# Side-chain changes in a minibinder against a ricin B lectin domain

The target was a ricin B lectin domain-containing protein.

Target sequence: MALDPGVYVIRSAVNGEAAGVNGLIRIAFQRIEVTPRGNLTGAEWEVSPEDDDGRVRLSIQDVYPYVRVRDGEVMASIARPEGAWTIQPASGDRFRIRVDGQDLCWTAPEGGKGPVTVAPESHAIAQLWTFTLSEQPAP

Starting binder sequence: YEELIREYERVLEQLAPVIGDDPEDQENFRHGKLVRDYYRAKYAERPPEKRRRLIEIFRDGFLAALRRFLAEKLQ

This is the structural model for those sequences.
């Protein structure tokens, strides 16, 4: 089942904590981290179609329009990356977030708190994420 | 908001002559200009009653970050 476009909080299935931007905003690149939502400067993710092929764009609403992989980590960016993402249903209401065309999935940190990385697909719960609708449209 | 975007542009202008040849600094400066373009577009499309959070993120996030970048280059 495909995820509908919308604004979501993305949470790790490891511990239910949110993914997003933690700490001071940087101009060029900002690491995506898993941490309690109250610690995040940006944790509302806009999921939108990238094209007709089921690929999606992920952005941190109102903060960073794009996200990419840099040095094995998922990073928010103001500059458009070359690739896109696919969000693949897994078990239950959980999803894997994959670099389109590559065997690299968003992977939560071992300690449950820290940077989100990418790794080849595995059975690890660290690669499973939930998407909870976050925002109603403005009146 | 117009005051904030003008201040952001002033900081960009102060940065331009002091950036140097470091590839990382050049990338950071280029992205700083992209931020301006992004926020101008986002502000224009956002209904006026929903612009407050956008302004706060720009002011407290990116403008502050650009000022820190300038301070580093002026050392």
């Amino acid at each position: 089942m495909a995820l509908d476009p919308g604004v979501y909080v993305i949470r790790s299935a490891v511990n239910g904590e949110a993914a997003g931007v933690n700490g001071l905003i940087r101009i060029a690149f900002q690491r995506i981290e898993v941490t309690p939502r109250g610690n995040l400067t940006g944790a509302e993710w806009e999921v939108s179609p990238e094209d007709d092929d089921g690929r999606v764009r992920l952005s941190i609403q109102d903060v960073y329009p794009y996200v990419r992989v840099r040095d094995g980590e998922v990073m928010a960016s103001i500059a458009r990356p070359e690739g896109a993402w696919t969000i693949q249903p897994a078990s239950g209401d959980r999803f894997r977030i994959r670099v389109d065309g590559q065997d690299l999935c968003w992977t939560a940190p071992e300690g449950g708190k820290g940077p989100v990385t990418v790794a080849p697909e595995s059975h690890a719960i660290a690669q499973l994420w939930t998407f909870t609708l976050s925002e109603q449209p403005a009146p | 908001y117009e005051e904030l975007i003008r201040e952001y542009e002033r900081v960009l202008e102060q940065l331009a002559p002091v950036i140097g040849d470091d590839p990382e600094d050049q990338e950071n400066f280029r992205h700083g200009k992209l931020v301006r373009d992004y926020y101008r577009a986002k502000y224009a499309e956002r209904p006026p009653e929903k612009r407050r959070r956008l302004i706060e993120i720009f002011r407290d996030g990116f403008l502050a970050a650009l000022r820190r970048f300038l301070a580093e280059k002026l050392q």

All structures and binding effects described here were inferred by computation, and none was observed experimentally.

## G32S/L34Q/R68E

In the starting binder, the initial lead, G32 on helix 2 grazed target I27 and L34 lay against target I78 and A79. R68, on helix 3, rested on target L24 and hydrogen-bonded to the I25 backbone. G32S/L34Q/R68E likely made the binder looser. No reliable complex emerged, but a polar glutamine may have suited the hydrophobic patch poorly, and glutamate could not have donated the arginine's hydrogen bond.

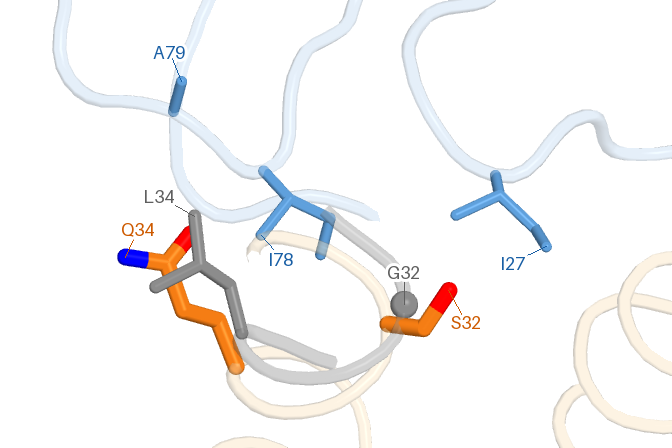
L34Q and G32S near target I27, I78 and A79, with old side chains gray, new ones orange and target residues blue. The close-ups each come from a single predicted structure, whose polar contacts are dashed; the discussion ignores those that don't recur across predictions.

## N28V/G32Y/V35I/Y38M

All four changes fell on helix 2, where N28 and, marginally, G32 met target I27, V35 met target I78, and Y38 covered target P65 and I78. With these changes, the binder was expected to bind much less tightly. Its placement was uncertain; perhaps tyrosine crowded the space that glycine had left.

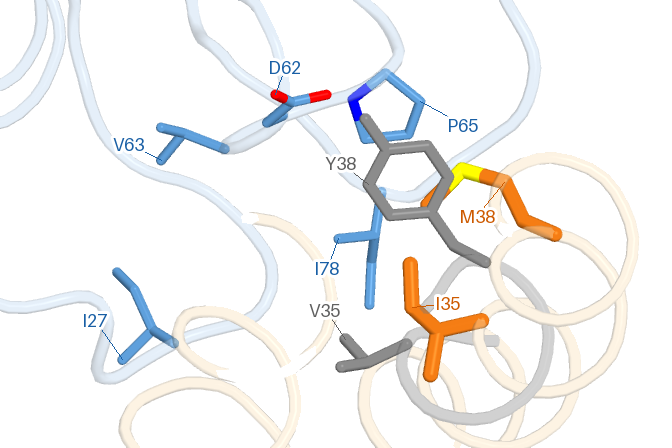
Y38M and V35I with target I27, D62, V63, P65 and I78.

## E27A/L54V/F69L

Binder E27 leaned on target F29 and formed a salt bridge with target R70. On helix 3, L54 touched target D62 and F69 touched target I27. Predicted engagement by this variant persisted about unchanged, and the starting binder remained the current lead. Valine still reached target D62, while alanine and leucine only brushed target A28 and I27, respectively. The salt bridge and the phenyl ring therefore seemed dispensable here.

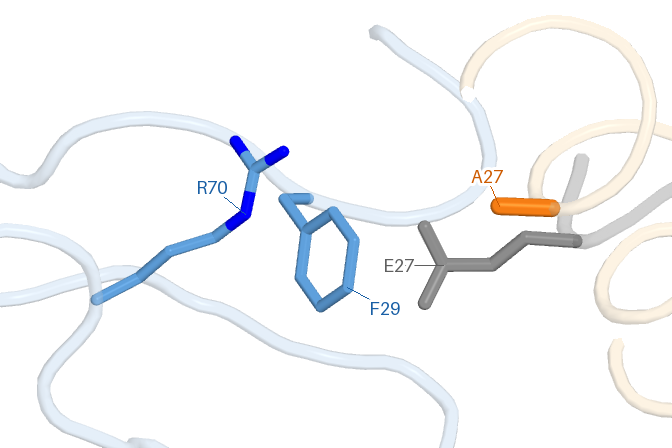
E27A beside target F29 and R70.

## L34A/Y38H/E45G/I57R

Binder L34 and Y38 shared target I78, I57 sat on target D62 and V63, and E45 had no lasting contact. In this variant, the modelled hold on the target was weaker. No dependable pose was found. Trimming leucine may have cost hydrophobic contact, and glycine may have loosened the end of helix 2.

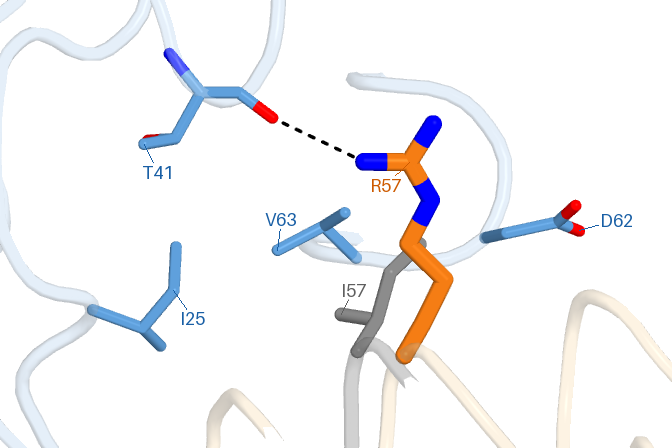
I57R among target I25, T41, D62 and V63.

## G32D/E49K/I57T/L66F

Binder G32 and L66 bordered target I27, I57 contacted target D62 and V63, and loop residue E49 lay off the interface. Following these changes, the binder was predicted to bind less tightly, and it could not be placed with confidence. Every replacement of G32 so far had accompanied a loss, hinting at limited room, though none came alone.

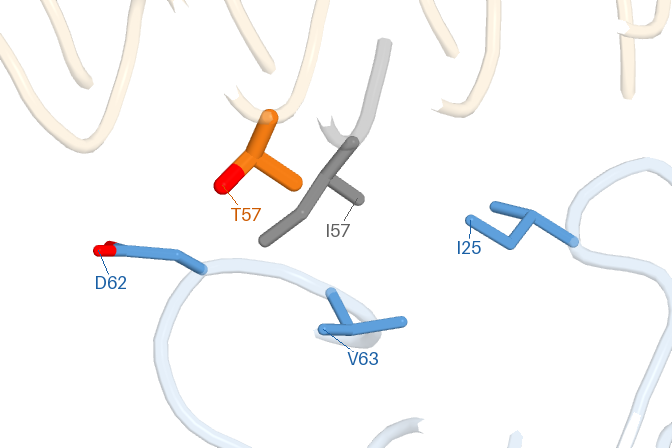
I57T near target I25, D62 and V63.

## N28D/V35R/G61L/F69L

Binder N28 and F69 lay against target I27, V35 lay against target I78, and G61 scarcely reached target I25. Carrying these changes, the binder was probably much stronger, and it became the current lead.

The new D28 formed a salt bridge with target R26 and hydrogen bonds to the backbone of target I27 and A28. R35 stretched along target I27, Y64 and I78 and hydrogen-bonded to the backbone of target I27 and V63. L61 reached target T41, L69 made no lasting contact, and binder E24 now also paired with target R26. The chemistry was complementary: a carboxylate accepts bonds from backbone amides, while arginine donates to carbonyls and lays its aliphatic stem on hydrophobic neighbors. Both plausibly helped, although neither change was isolated.

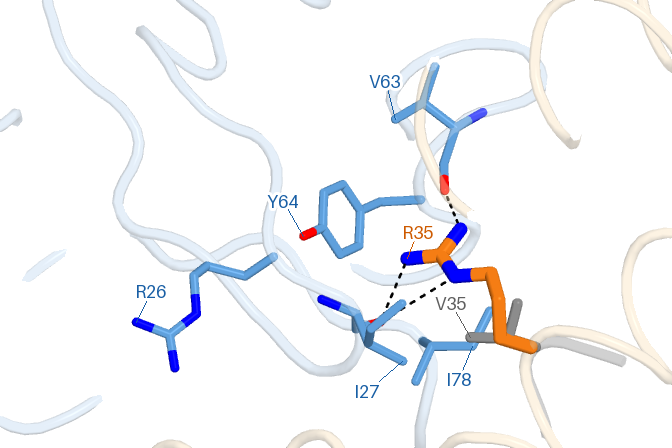
V35R among target R26, I27, V63, Y64 and I78.

## E24A/D25T/E27Q/R35L

In the new lead, binder E24 and D25 paired with target R26, E27 rested on target A28 and F29, and R35 bonded to the backbone of target I27 and V63. These changes likely made the binder far looser. No convincing pose remained, possibly because the acids facing target R26 were thinned out just as the arginine's hydrogen bonds were removed.

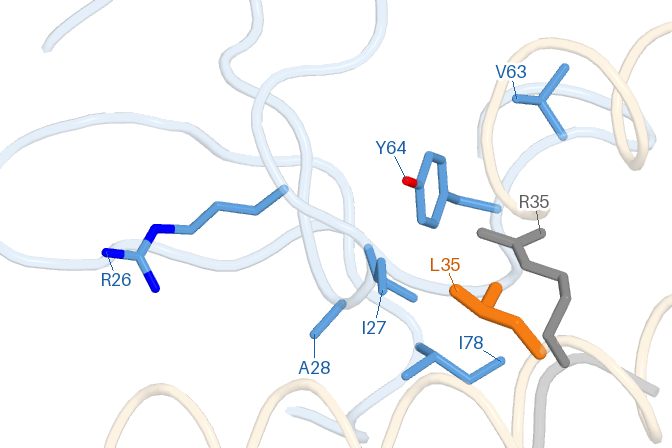
R35L with target R26, I27, A28, V63, Y64 and I78.

## R35L/Y38F/R46H/L66Y

Binder R35 bridged target I27 and V63, Y38 covered target D62, P65 and I78, R46 paired with target D62, and L66 touched target I27. With these changes, the binder was expected to bind much less tightly. The complex was poorly defined. Leucine has no side-chain donor and histidine is short and mostly neutral, so both arginines' polar contacts were presumably forfeited.

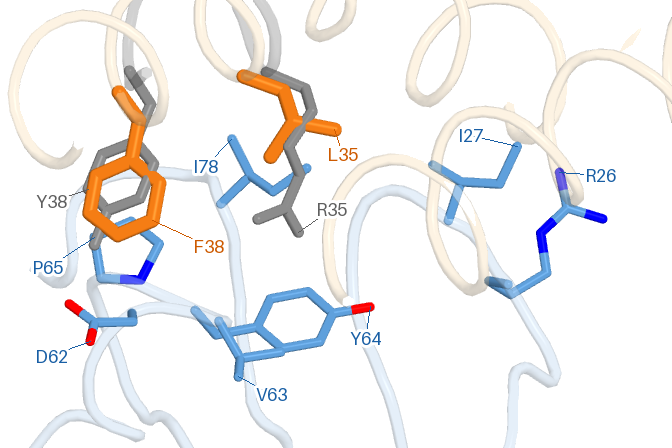
Y38F and R35L with target R26, I27, D62, V63, Y64, P65 and I78.

## E9R/Y38H/A65L

Binder E9, on helix 1, had no regular partner, Y38 lay over target D62, P65 and I78, and A65 skimmed target I25 and I27. Computed engagement by this variant waned sharply, leaving no trustworthy pose. Leucine may have been too bulky for the alanine's place, though the other changes could have contributed.

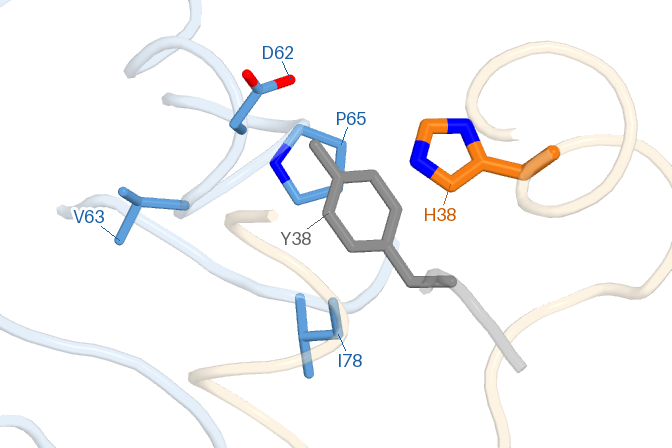
Y38H laid onto the earlier design's pose, near target D62, V63, P65 and I78.

## R46L/R53D/A65K/R68N

Binder R46 and R53 both paired with target D62, and R53 also reached target E44, Q61 and Q136. A65 skimmed target I25 and I27, while R68 held target L24 and I25. In this variant, the predicted hold was far weaker, with no settled binding mode. Removing positive charge and setting an aspartate opposite an acidic patch offered a likely explanation.

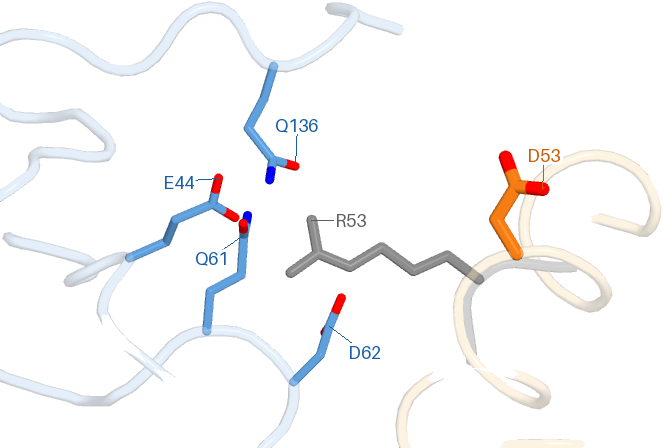
R53D laid onto the earlier design's pose, near target E44, Q61, D62 and Q136.

## Y38H/E56A/L63I

Of these binder residues, only Y38 consistently touched the target, at D62, P65 and I78. Following the changes, the binder was predicted to bind about as tightly as the current lead, which was retained. Histidine kept target P65 and I78, and the other new residues stayed off the interface. Binder Y39 and K42 let go of target D62, while R35 gained a bond to the target R26 backbone. A smaller ring thus appeared sufficient at position 38.

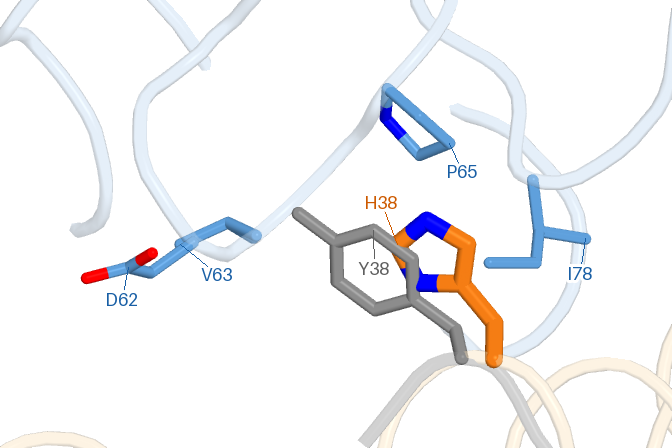
Y38H beside target D62, V63, P65 and I78.

## Y1M/Y38H/Y43M

Binder Y38 again started on target D62, P65 and I78, whereas Y1 and Y43 had no persistent contacts. Carrying these changes, the binder was probably much stronger, and it took over as the current lead. H38 sat on target P65 and I78, and neither methionine engaged the target. Elsewhere, binder E27 regained target R70, H31 met target F29 and I57 met target V63. Since histidine had made the same contacts in the previous design without benefit, the contacts did not readily explain so large a gain.

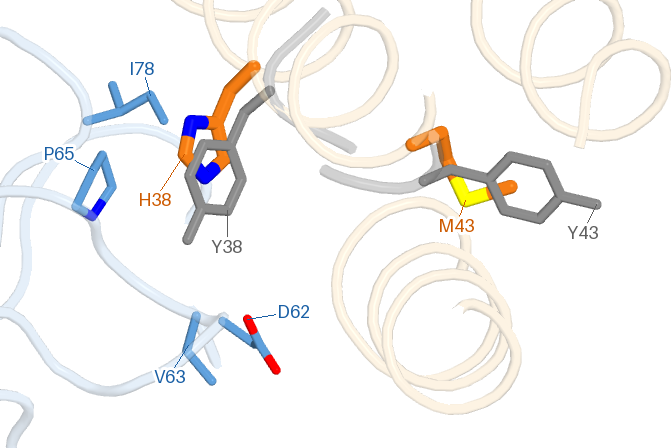
Y38H and Y43M with target D62, V63, P65 and I78.

## L54Q/L61R/R68M

Along the binder's helix 3, L54 touched target D62, L61 lay on target I25 and T41, and R68 held target L24 and the I25 backbone. These changes likely made the binder far looser than the current lead. Q54 and R61 added hydrogen bonds to target D62 and T41, respectively, but M68 disengaged, and binder Y39 lost its bond to the target D62 backbone. The new bonds may not have repaid those losses or the cost of burying polar groups.

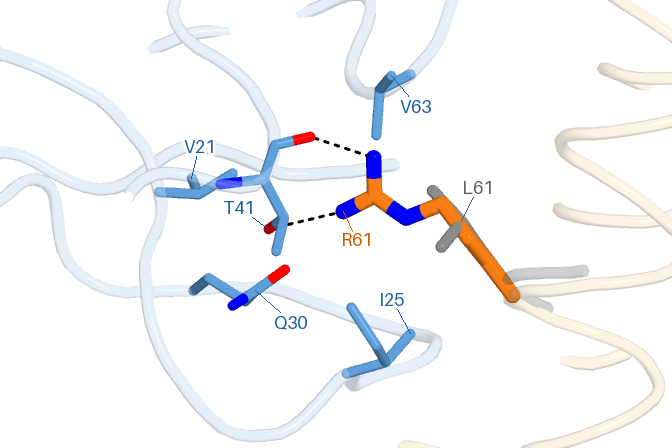
L61R among target V21, I25, Q30, T41 and V63.

## R46Q/L61F/R68Y

Binder R46 supplied a salt bridge to target D62, L61 spanned target I25 and T41, and R68 gripped target L24 and I25. With these changes, the binder was expected to bind much less tightly. Q46 and Y68 made no lasting contact, and F61 kept only target I25. With little else altered, the lost arginine contacts were plausible causes.

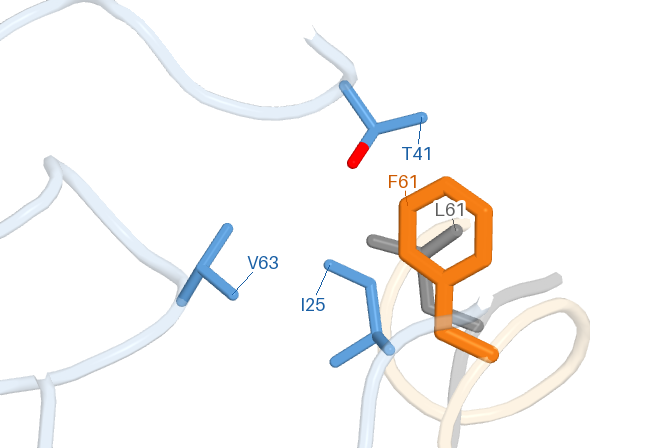
L61F near target I25, T41 and V63.

## D28N/R35L/Y39M/L54R

Binder D28 engaged target R26, I27 and A28, R35 bonded to the backbone of target I27 and V63, and Y39 bonded to that of target D62, which L54 also touched. Modelled engagement by this variant fell steeply. N28 kept the bond to target A28 but lost the salt bridge and the bond to target I27. L35 touched only target I78, and M39 disengaged. A new salt bridge from R54 to target D62 apparently could not replace that network.

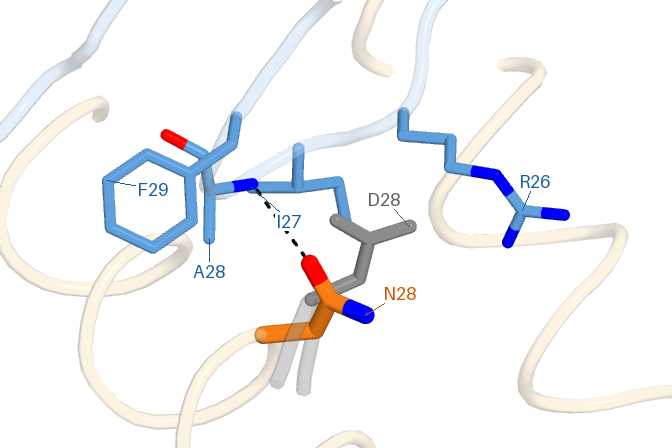
D28N beside target R26, I27, A28 and F29.

## H38W/K42N/A65M

Binder H38 rested on target P65 and I78, K42 brushed target D62, and A65 lay just within reach of target I25 and I27. In this variant, the computed hold was far weaker. N42 lost contact, but W38 added target D62 and M65 pressed on target I25, R26 and I27. Meanwhile binder R68 released target L24 and I25, suggesting that methionine had displaced it. Leucine and lysine at position 65 had also accompanied large losses.

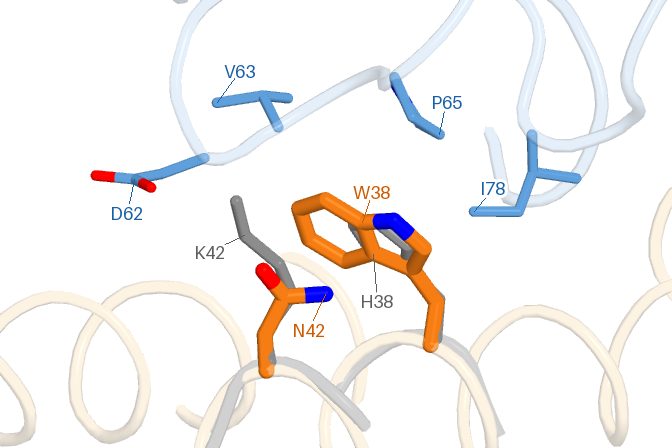
H38W and K42N with target D62, V63, P65 and I78.

## E24D/I57R/R68Q

Binder E24 held target R26 through both a salt bridge and a backbone hydrogen bond, I57 sat on target D62 and V63, and R68 met target L24 and I25. Following these changes, the binder was predicted to bind much less tightly. R57 kept the old contacts and added a bond to the target T41 backbone, but D24 lost the salt bridge and Q68 disengaged. Both shorter side chains probably lacked the necessary reach.

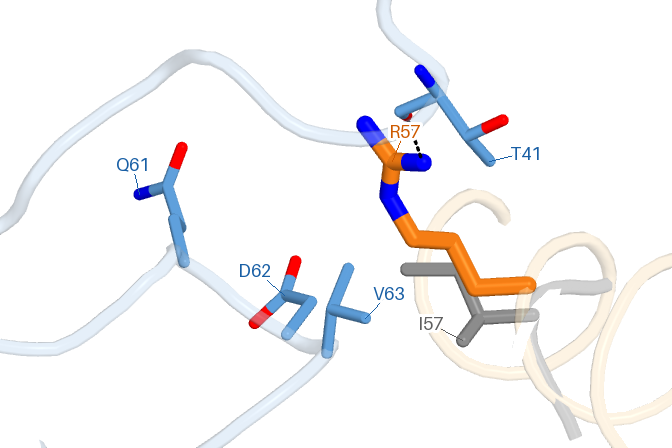
I57R with target T41, Q61, D62 and V63.

## Y8F/R35L/P48S/F62K

Binder F62 nestled among target I25, I27 and V63, next to R35 and its backbone bonds. Y8 grazed target I27, and P48 lay off the interface. Carrying these changes, the binder was probably far weaker. The pose shifted, with K62 bonding to target Y64 and the backbone of target R26 and I27. L35 kept only nonpolar contacts, and binder Y39 and R46 lost their bonds to target D62. Lysine seemed a poor substitute for a ring in this hydrophobic cluster.

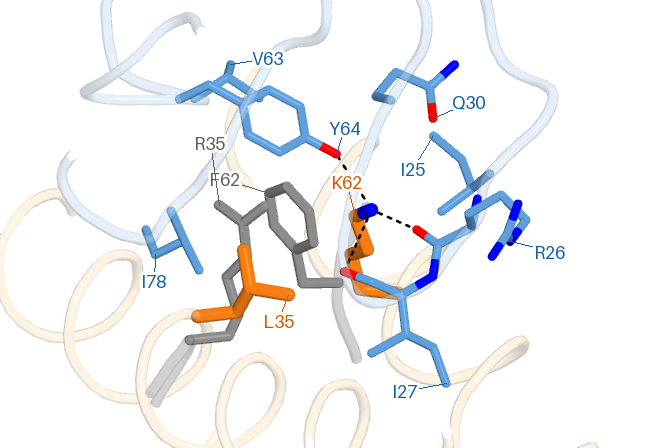
F62K and R35L among target I25, R26, I27, Q30, V63, Y64 and I78.

## Y8F/D28N/L34A/R35M

Binder Y8 grazed target I27, D28 paired with target R26, L34 covered target I78 and A79, and R35 tied together the backbone of target I27 and V63. These changes likely made the binder far looser. F8 lost contact, N28 again lacked the salt bridge, and A34 hardly reached target I78. M35 still lay on target Y64 and I78 but made no hydrogen bonds, suggesting that length alone could not replace arginine.

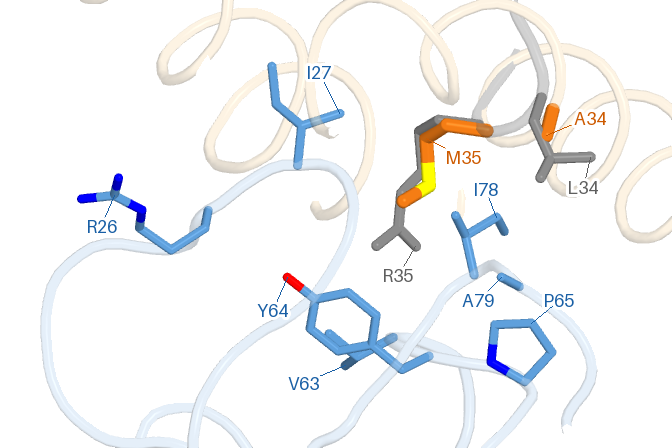
R35M and L34A with target R26, I27, V63, Y64, P65, I78 and A79.

## What this target wants from a binder

The best design combined N28D/V35R/G61L/F69L with Y1M/Y38H/Y43M. It had a confidently modelled interface and was predicted to bind far more tightly than the starting binder.

Final binder sequence: MEELIREYERVLEQLAPVIGDDPEDQEDFRHGKLRRDHYRAKMAERPPEKRRRLIEIFRDLFLAALRRLLAEKLQ

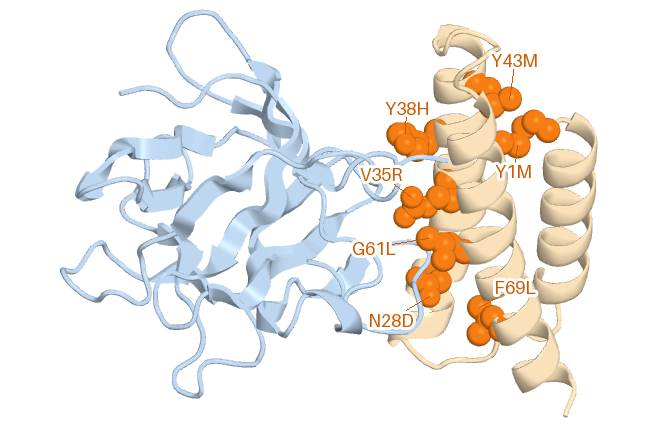
The final complex, with the target pale blue, the binder pale orange and side chains that differ from the start as orange spheres.

The predictions favored matching charges at two places: binder E24, D25 and D28 around target R26, and binder R46 and R53 against target D62. They also favored side chains able to bond to the target's exposed loop backbone, namely D28 to target I27 and A28, R35 to target I27 and V63, Y39 to target D62, and R68 to target I25.

Around these polar contacts, the models preferred close hydrophobic packing, with binder F62, L61 and I57 on the surface formed by target I25, I27 and V63. Binder H31, L34 and a modest ring at position 38 covered target I78 and its neighbors. Binder E27 and F69 appeared more forgiving.

The predictions argued against replacing binder R35 or R68, removing the charges facing target R26 and D62, putting lysine at binder position 62, or enlarging binder G32 or A65. Extra contacts often failed to offset the loss of established ones. Because every design carried several changes, these preferences remained inferences from recurring patterns.